# Fitting a nanobody to a helix-and-loop site on XerD

How can a binder cover greasy side chains without stranding the charged ones beside them? That is the problem posed by this site on XerD, a site-specific recombinase from Enterobacterales. Its helices and adjoining loop mix aromatic rings with acidic and basic groups, and any polar group that loses its water needs a new partner.

All structures and outcomes here are computed rather than measured, with each edit judged by comparing how predicted interfaces score.

Target sequence: MLQMLTLATKQPRRKITRQRLNLEEWKRIFAIADANHRYLGNAMLLAIVTGQRLGDISKMKFSDIWDDHLHVIQEKTGSKIAIPLSLRCDAIDWCLRDVVARCRDYAVSLYMVHFFRATSMAERGAQVKSNTITMNFSKARDKAEINWGDGTPATFHEQRSLSERLYETQGVDTKKLLGHKSQRQTDQYHDDRGKDWIRIM

Starting nanobody (VHH) sequence: QVQLVESGGGLVQAEGSLRLSCLVSGDYFILYALGWYRQAPGKQREFVARIRGGGSTEYADSVRGRFTISKDNSKKTLYLQMGSLQPEDTAVYYCRLGSDSSYWGQGTQVTVSS

Here is the predicted structure of the unmutated complex.
Amino acid sequence: MLQMLTLATKQPRRKITRQRLNLEEWKRIFAIADANHRYLGNAMLLAIVTGQRLGDISKMKFSDIWDDHLHVIQEKTGSKIAIPLSLRCDAIDWCLRDVVARCRDYAVSLYMVHFFRATSMAERGAQVKSNTITMNFSKARDKAEINWGDGTPATFHEQRSLSERLYETQGVDTKKLLGHKSQRQTDQYHDDRGKDWIRIM
Amino acid sequence: QVQLVESGGGLVQAEGSLRLSCLVSGDYFILYALGWYRQAPGKQREFVARIRGGGSTEYADSVRGRFTISKDNSKKTLYLQMGSLQPEDTAVYYCRLGSDSSYWGQGTQVTVSS
């Protein structure tokens, strides 16, 4: 069958192949992920509360917090955003300040998402890299035994679109939070480091 | 799937202290907000205190400064430290998990005699 013929009938499966992670599924995965590895729970909280991509979450440092904001230079786009520590995801009732506080534990680390113990393949306090986060997220997701229907299981990335949907219902400017290029640059501020940051408010 | 069990209630004289505990079973203790409510005879159930998953707290005006809410994540236990108790604090105290769809404990009686 040629592809031209399939366009004439509008294949309904393409309309339903979008995989969306909903909040109840997220909560089920979080419970397992956090029990398996606390750093994985922290990564999931950072993902939902900040809306940032996995690569940026893996690189977040405590030193990126100044002026009561978490500063992110998004790897994929180069966008520079400043997220207030007071930003709250109402749907789970967590603010960024509380998530950052949870990331601080007894292990000395530069990174928010870090190993607590040196019993794995990494030293205590070492950065948890994106591949490790992805692999362990998939394990926790699969253990949750969620029925994904006709689509593929949600990946760690799906938390970003969930975060966007949750924040849209509470009036947060999700274009700025996700780092989508804005033609209006009115909310930027200049810091002492000579960089312009998009303030999320 | 979620069970909440209160303890620590009892009879106490005015100006006394009590500590209520709520043991929470289930996987969502870390994530969800936890709170205390109370219901005195002939009155509607009223909010007392809340602690959110991230640790921030909120108190009803009638108990602010006298009561302290806290939790121990490792023990999955919510606490209410009640000080400077007055007869008006007499009520059944209920533990709650969640904000919209709530799970409730069966309650524990606190009686403050004058």

Residues are numbered sequentially along each chain, not by an antibody scheme. At the start, the binder's CDR1 loop lies against target W26, K27, F30, A31 and W94, while its CDR2 loop meets target D93. Every edit is to the binder, and every trial is compared with the baseline, the best design up to that point.

## Trial 1: L31F

Problem: What happens when a leucine in CDR1 becomes phenylalanine?

Solution: L31F scores above the starting design and becomes the baseline. Binder L31 rests against target W26, K27, F30 and W94, and makes a backbone hydrogen bond to W94. F31 keeps those neighbors and adds target I92, so the larger, flat ring probably fills this mostly hydrophobic pocket more fully.

The rest of CDR1 adjusts. Binder I30 now touches target W94 and takes over the backbone hydrogen bond, and binder Y28 gains contact with target R28. Binder D27 leaves target A31, and binder Y32 loses its contact and hydrogen bond with target K27.

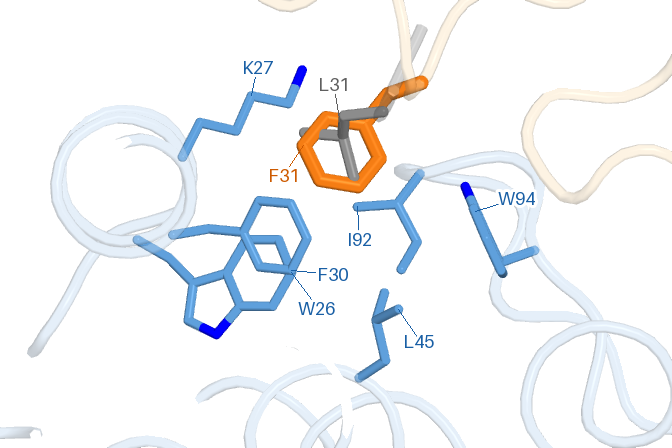
L31F beside target W26, K27, F30, L45, I92 and W94, with the old side chain gray, the new one orange and target residues blue. Throughout, dashed lines are the polar contacts of just the one model drawn; a bond that most other predictions lack is treated as absent in the text.

## Trial 2: G53S and G54A

Problem: What if two neighboring CDR2 glycines gain small side chains?

Solution: The pair scores below the baseline and is dropped. Both glycines form backbone-to-backbone hydrogen bonds with target D93, and binder G53 also bonds to target W94. S53 finds hydrogen bonds to target I92 and D93, while A54 leans on target W94 and D98.

However, the backbone pairing with D93 is gone, as is a hydrogen bond from binder S56 to target D98. The new contacts seem a poor trade for a close main-chain fit, though neither edit can be blamed alone.

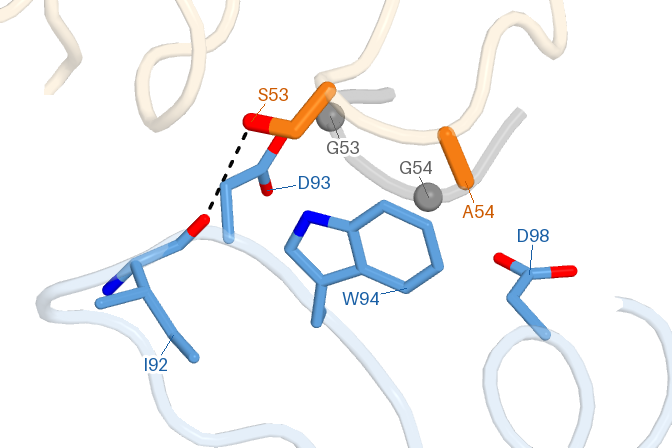
G53S and G54A with target I92, D93, W94 and D98.

## Trial 3: G54R

Problem: How does a long, positive side chain fare at CDR2 position 54?

Solution: G54R scores far below the baseline. The model cannot place this variant on the target with confidence, so there are no new contacts to read. Binder G54 sits close enough to pair with the backbone of target D93, and arginine may simply have no room there.

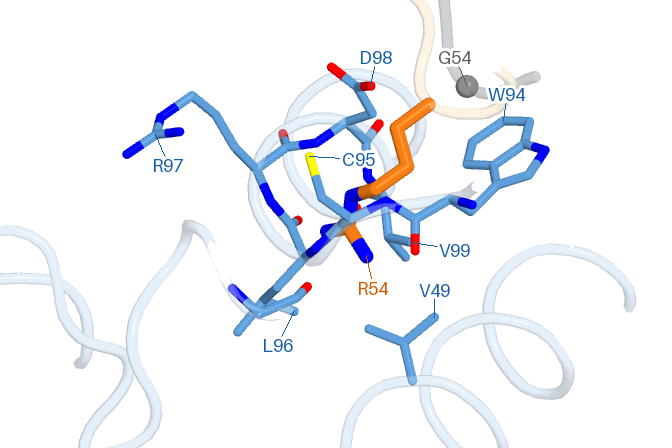
G54R laid onto the earlier design's pose, near target W94, C95, L96, R97 and D98.

## Trial 4: F31G and G54N

Problem: What follows from removing a ring in CDR1 while adding an amide in CDR2?

Solution: Together, these edits score far below the baseline, and no reliable pose emerges. Glycine at binder position 31 would vacate the pocket around target W26, F30 and W94. Asparagine at 54 could disturb the backbone pairing with target D93. Either might be enough, and this trial cannot separate them.

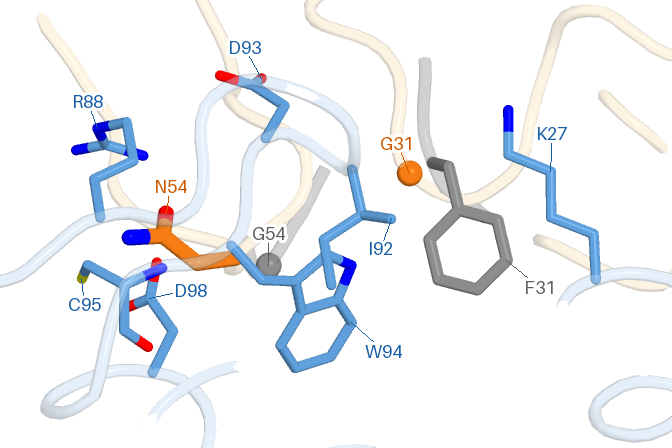
F31G and G54N laid onto the earlier design's pose, with target K27, R88, I92, D93, W94, C95 and D98.

## Trial 5: Y28R

Problem: Can arginine stand in for the tyrosine at CDR1 position 28?

Solution: With Y28R the design scores far below the baseline. Binder Y28 lies against target K27 and R28, whose long side chains offer a ring both hydrocarbon surface and positive charge. The new arginine holds no lasting contact, and repulsion from those two residues may add to the cost of losing the ring.

Elsewhere, binder A33 gains a backbone hydrogen bond to target D93, while binder R52 stops resting on target R88.

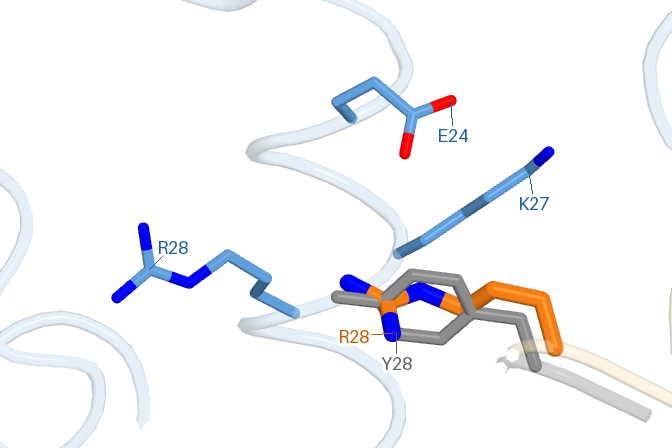
Y28R with target E24, K27 and R28.

## Trial 6: R52G and S56G

Problem: What if two polar CDR2 residues are both cut back to glycine?

Solution: This variant scores far below the baseline, and its position on the target is uncertain. Binder R52 makes a salt bridge with target D93 and touches target R88. Binder S56 hydrogen-bonds to target D98 through both side chain and backbone. The edits remove side-chain partners for two aspartates and may also slacken the loop, but the share of each is unknown.

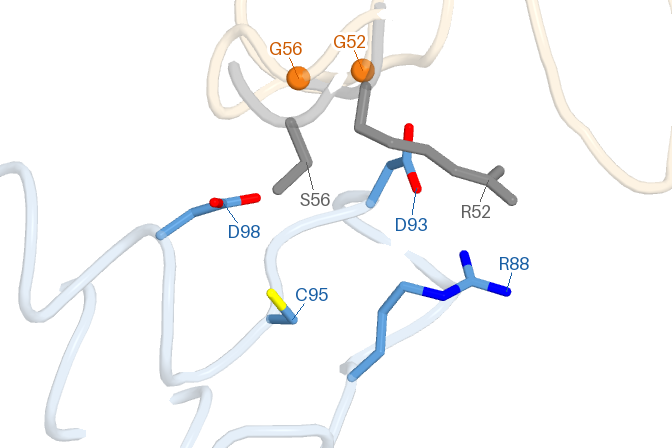
R52G and S56G with target R88, D93, C95 and D98.

## Trial 7: F31W

Problem: How does a larger aromatic side chain do at CDR1 position 31?

Solution: F31W scores below the baseline, so phenylalanine stays. Binder W31 keeps all of F31's neighbors and also reaches target L45, but binder Y28 loses its contact with target R28. The bulkier ring may nudge CDR1 out of its preferred position. Touching more of the target does not guarantee a better fit.

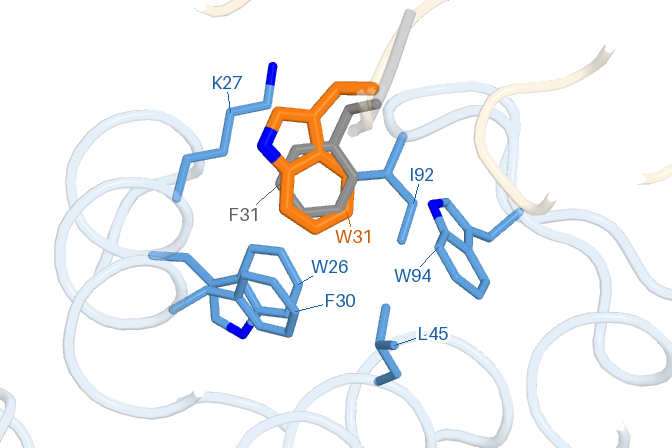
F31W among target W26, K27, F30, L45, I92 and W94.

## Trial 8: Y28T

Problem: What does a small, uncharged polar residue do at CDR1 position 28?

Solution: Threonine scores below the baseline and is not kept. Binder T28 does not maintain the tyrosine's contacts with target K27 and R28, and binder R52 again loses touch with target R88. Threonine is probably too short to replace the ring. The drop is smaller than with arginine, consistent with an extra penalty for positive charge.

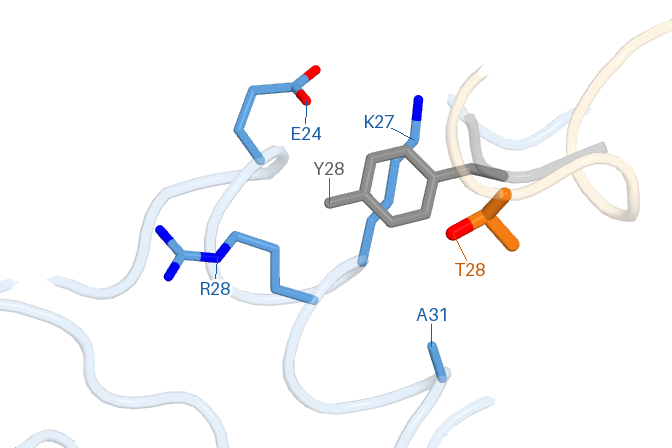
Y28T with target E24, K27, R28 and A31.

## Trial 9: Y32Q

Problem: What happens when the tyrosine at CDR1 position 32 becomes glutamine?

Solution: Y32Q scores above the baseline and is carried forward alongside L31F. In the baseline, binder Y32 only grazes target D93, and Q32 does the same. The contacts do not explain the gain.

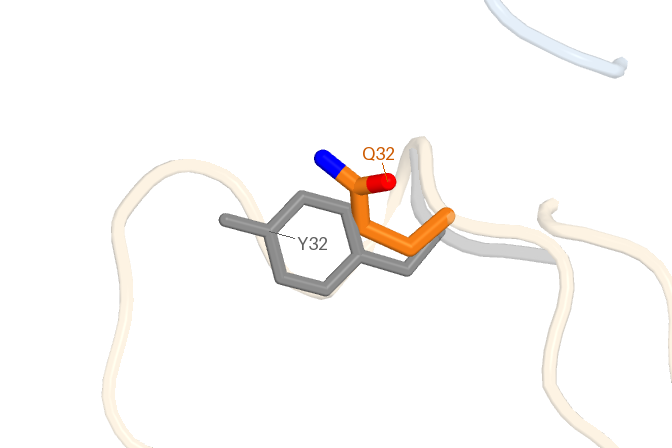
Y32Q, with no target residue close enough to be drawn.

## Trial 10: A33G and R52H

Problem: What comes of changing a CDR1 alanine to glycine and a CDR2 arginine to histidine?

Solution: The pair scores above the baseline, and both edits are kept. Binder A33 hardly reaches target D93, whereas G33 makes a backbone hydrogen bond to it. Binder R52 has a salt bridge with D93 but brings its positive charge close to target R88. H52 hydrogen-bonds to D93 and rests against both residues.

A mostly neutral histidine may satisfy the aspartate without repelling the arginine, and glycine may allow a closer backbone approach. Neither edit is tested alone, so the credit belongs to the pair.

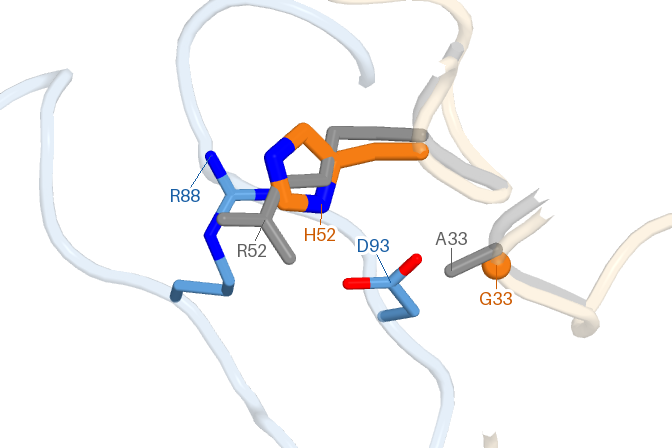
A33G and R52H with target R88 and D93.

## Trial 11: G53D

Problem: What is the effect of a short acidic side chain at CDR2 position 53?

Solution: G53D scores below the baseline. Binder D53 preserves the glycine's backbone bonds to target D93, and both touches and hydrogen-bonds to target W94. The losses appear in CDR1, where binder Y28 leaves target K27 and R28, and binder I30 leaves target F30. Making room for a side chain may shift the whole nanobody, and a negative charge beside target D93 could add strain.

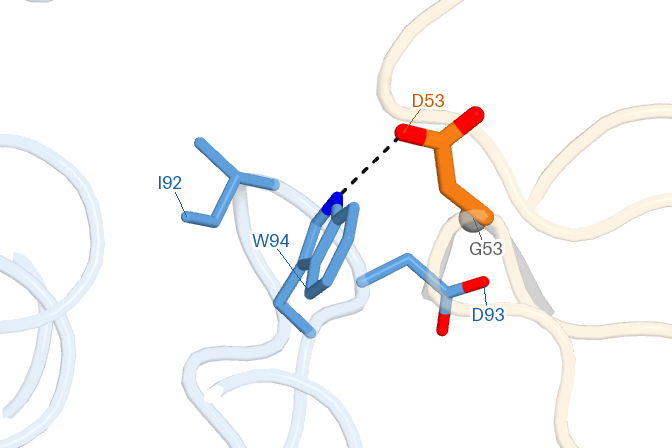
G53D with target I92, D93 and W94.

## Trial 12: G54R

Problem: How does arginine at position 54 fare now that positions 32, 33 and 52 have changed?

Solution: Once again, G54R scores far below the baseline, with no trustworthy pose. Binder G54 still pairs with the backbone of target D93 in this baseline. The repeat suggests a local shortage of space, or a need for glycine's backbone flexibility, that the other edits do not relieve.

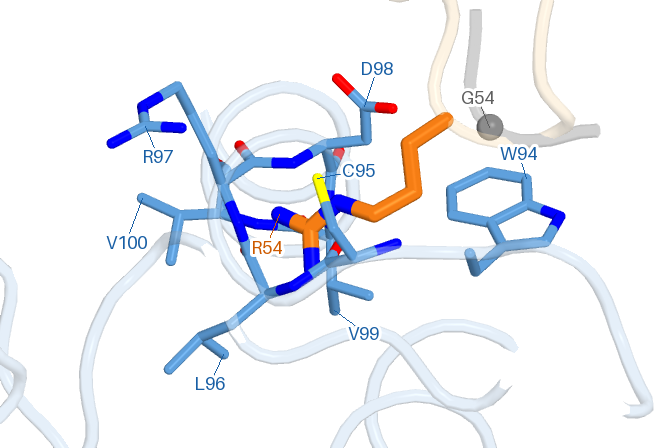
G54R laid onto the earlier design's pose, near target W94, C95, L96, R97, D98, V99 and V100.

## Trial 13: F31Y

Problem: What difference does one hydroxyl make to the ring at CDR1 position 31?

Solution: F31Y scores far below the baseline, and the model settles on no convincing complex. Binder F31 sits among target W26, K27, F30, I92 and W94. A hydroxyl at the ring's tip could crowd this pocket or be buried without a partner. Since the larger tryptophan retains a pose in trial 7, size alone is an unlikely explanation.

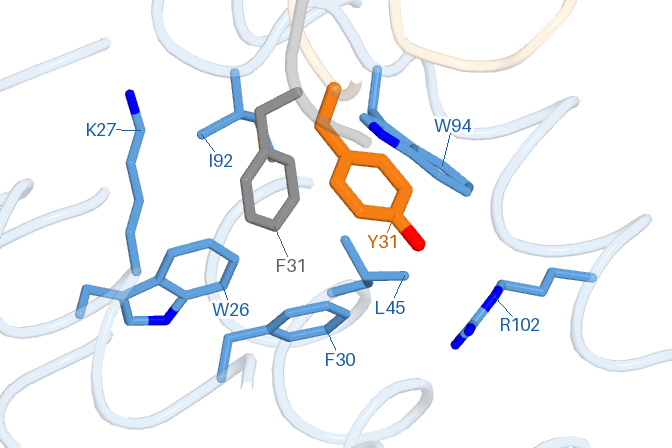
F31Y laid onto the earlier design's pose, with target W26, K27, F30, L45, I92, W94 and R102.

## Trial 14: G53E

Problem: How does a longer acidic side chain do at CDR2 position 53?

Solution: Glutamate scores far below the baseline. Binder E53 keeps the backbone bonds to target D93 and presses against D93 and W94, but lacks the glycine's hydrogen bond to W94. Binder I30 loses its own bond to W94 and its contact with target F30, while binder Y28 leaves target R28. As with aspartate, added bulk and charge here seem to unseat CDR1.

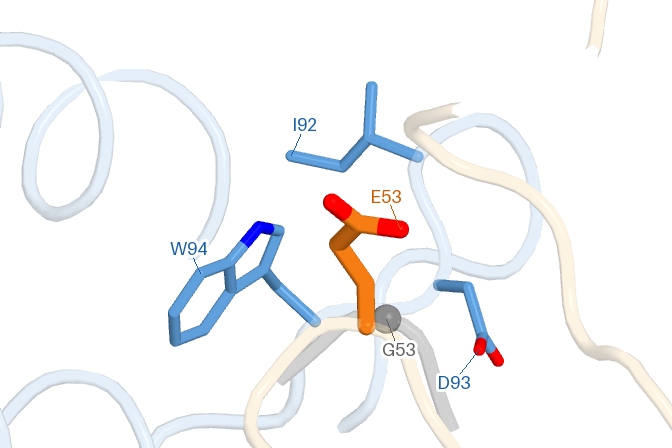
G53E with target I92, D93 and W94.

## Trial 15: S56R

Problem: What happens when the serine at CDR2 position 56 becomes arginine?

Solution: S56R scores below the baseline. Binder S56 hydrogen-bonds to target D98 through its hydroxyl and backbone, but R56 merely brushes that aspartate despite the opposite charge. Binder G33 also loses its bond to target D93, and binder H52 its contact with target R88. Serine's short reach apparently suits this spacing better.

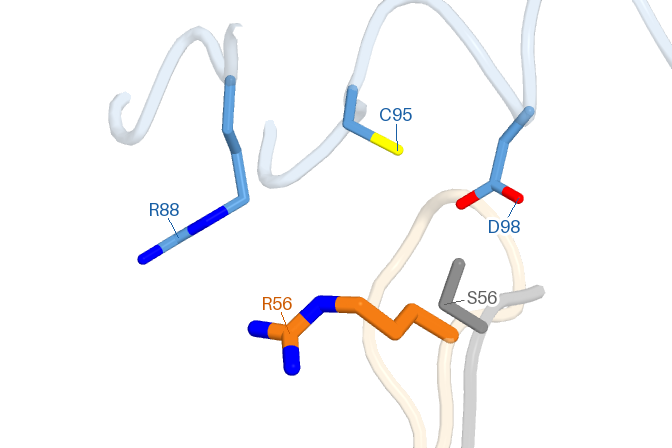
S56R with target R88, C95 and D98.

## Trial 16: Y28I

Problem: Can a branched hydrophobic side chain replace the ring at CDR1 position 28?

Solution: Y28I scores below the baseline, so tyrosine remains. Like arginine and threonine, binder I28 fails to sustain the contacts with target K27 and R28. Hydrophobicity alone seems insufficient, and the reach and flat face of the ring probably matter.

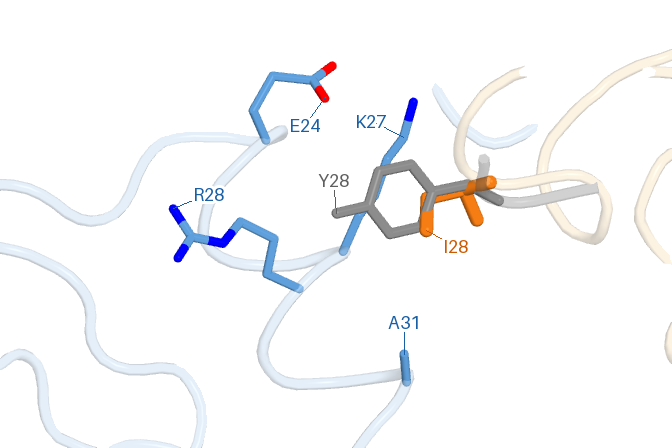
Y28I with target E24, K27, R28 and A31.

## The final design

The best design overall is the baseline set in trial 10, carrying L31F, Y32Q, A33G and R52H. It scores far above the starting nanobody and its interface is confidently predicted, although real binding is untested.

Final sequence: QVQLVESGGGLVQAEGSLRLSCLVSGDYFIFQGLGWYRQAPGKQREFVARIHGGGSTEYADSVRGRFTISKDNSKKTLYLQMGSLQPEDTAVYYCRLGSDSSYWGQGTQVTVSS

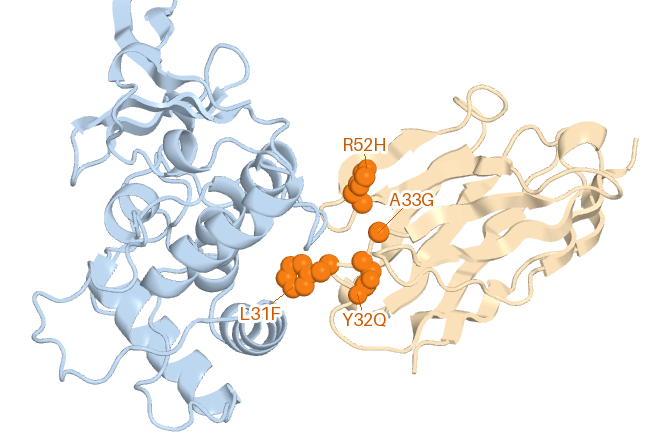
The whole final complex, with the target pale blue, the binder pale orange and the side chains that differ from the start as orange spheres.

## What this target wants from a binder

On the helical side, the predictions favor two aromatic rings. Phenylalanine at binder position 31 occupies the pocket formed by target W26, K27, F30, I92 and W94, and tyrosine at 28 lies against target K27 and R28. Binder I30 supports them by touching target F30 and W94 and making a backbone hydrogen bond to W94.

Around target D93, they favor close backbone contact and compact polar groups. Binder G53 and G54 pair with the target's main chain, and binder S56 bonds to target D98. Binder G33 and H52, favored as a pair, both hydrogen-bond to D93. Glutamine is preferred to tyrosine at binder position 32, for reasons the contacts leave open.

The predictions argue against tyrosine or tryptophan at binder position 31, the non-aromatic replacements tried at 28, acids at 53, and arginine at 54 or 56. They also suggest checking both loops after any edit, since a contact gained in CDR2 can come with several lost in CDR1.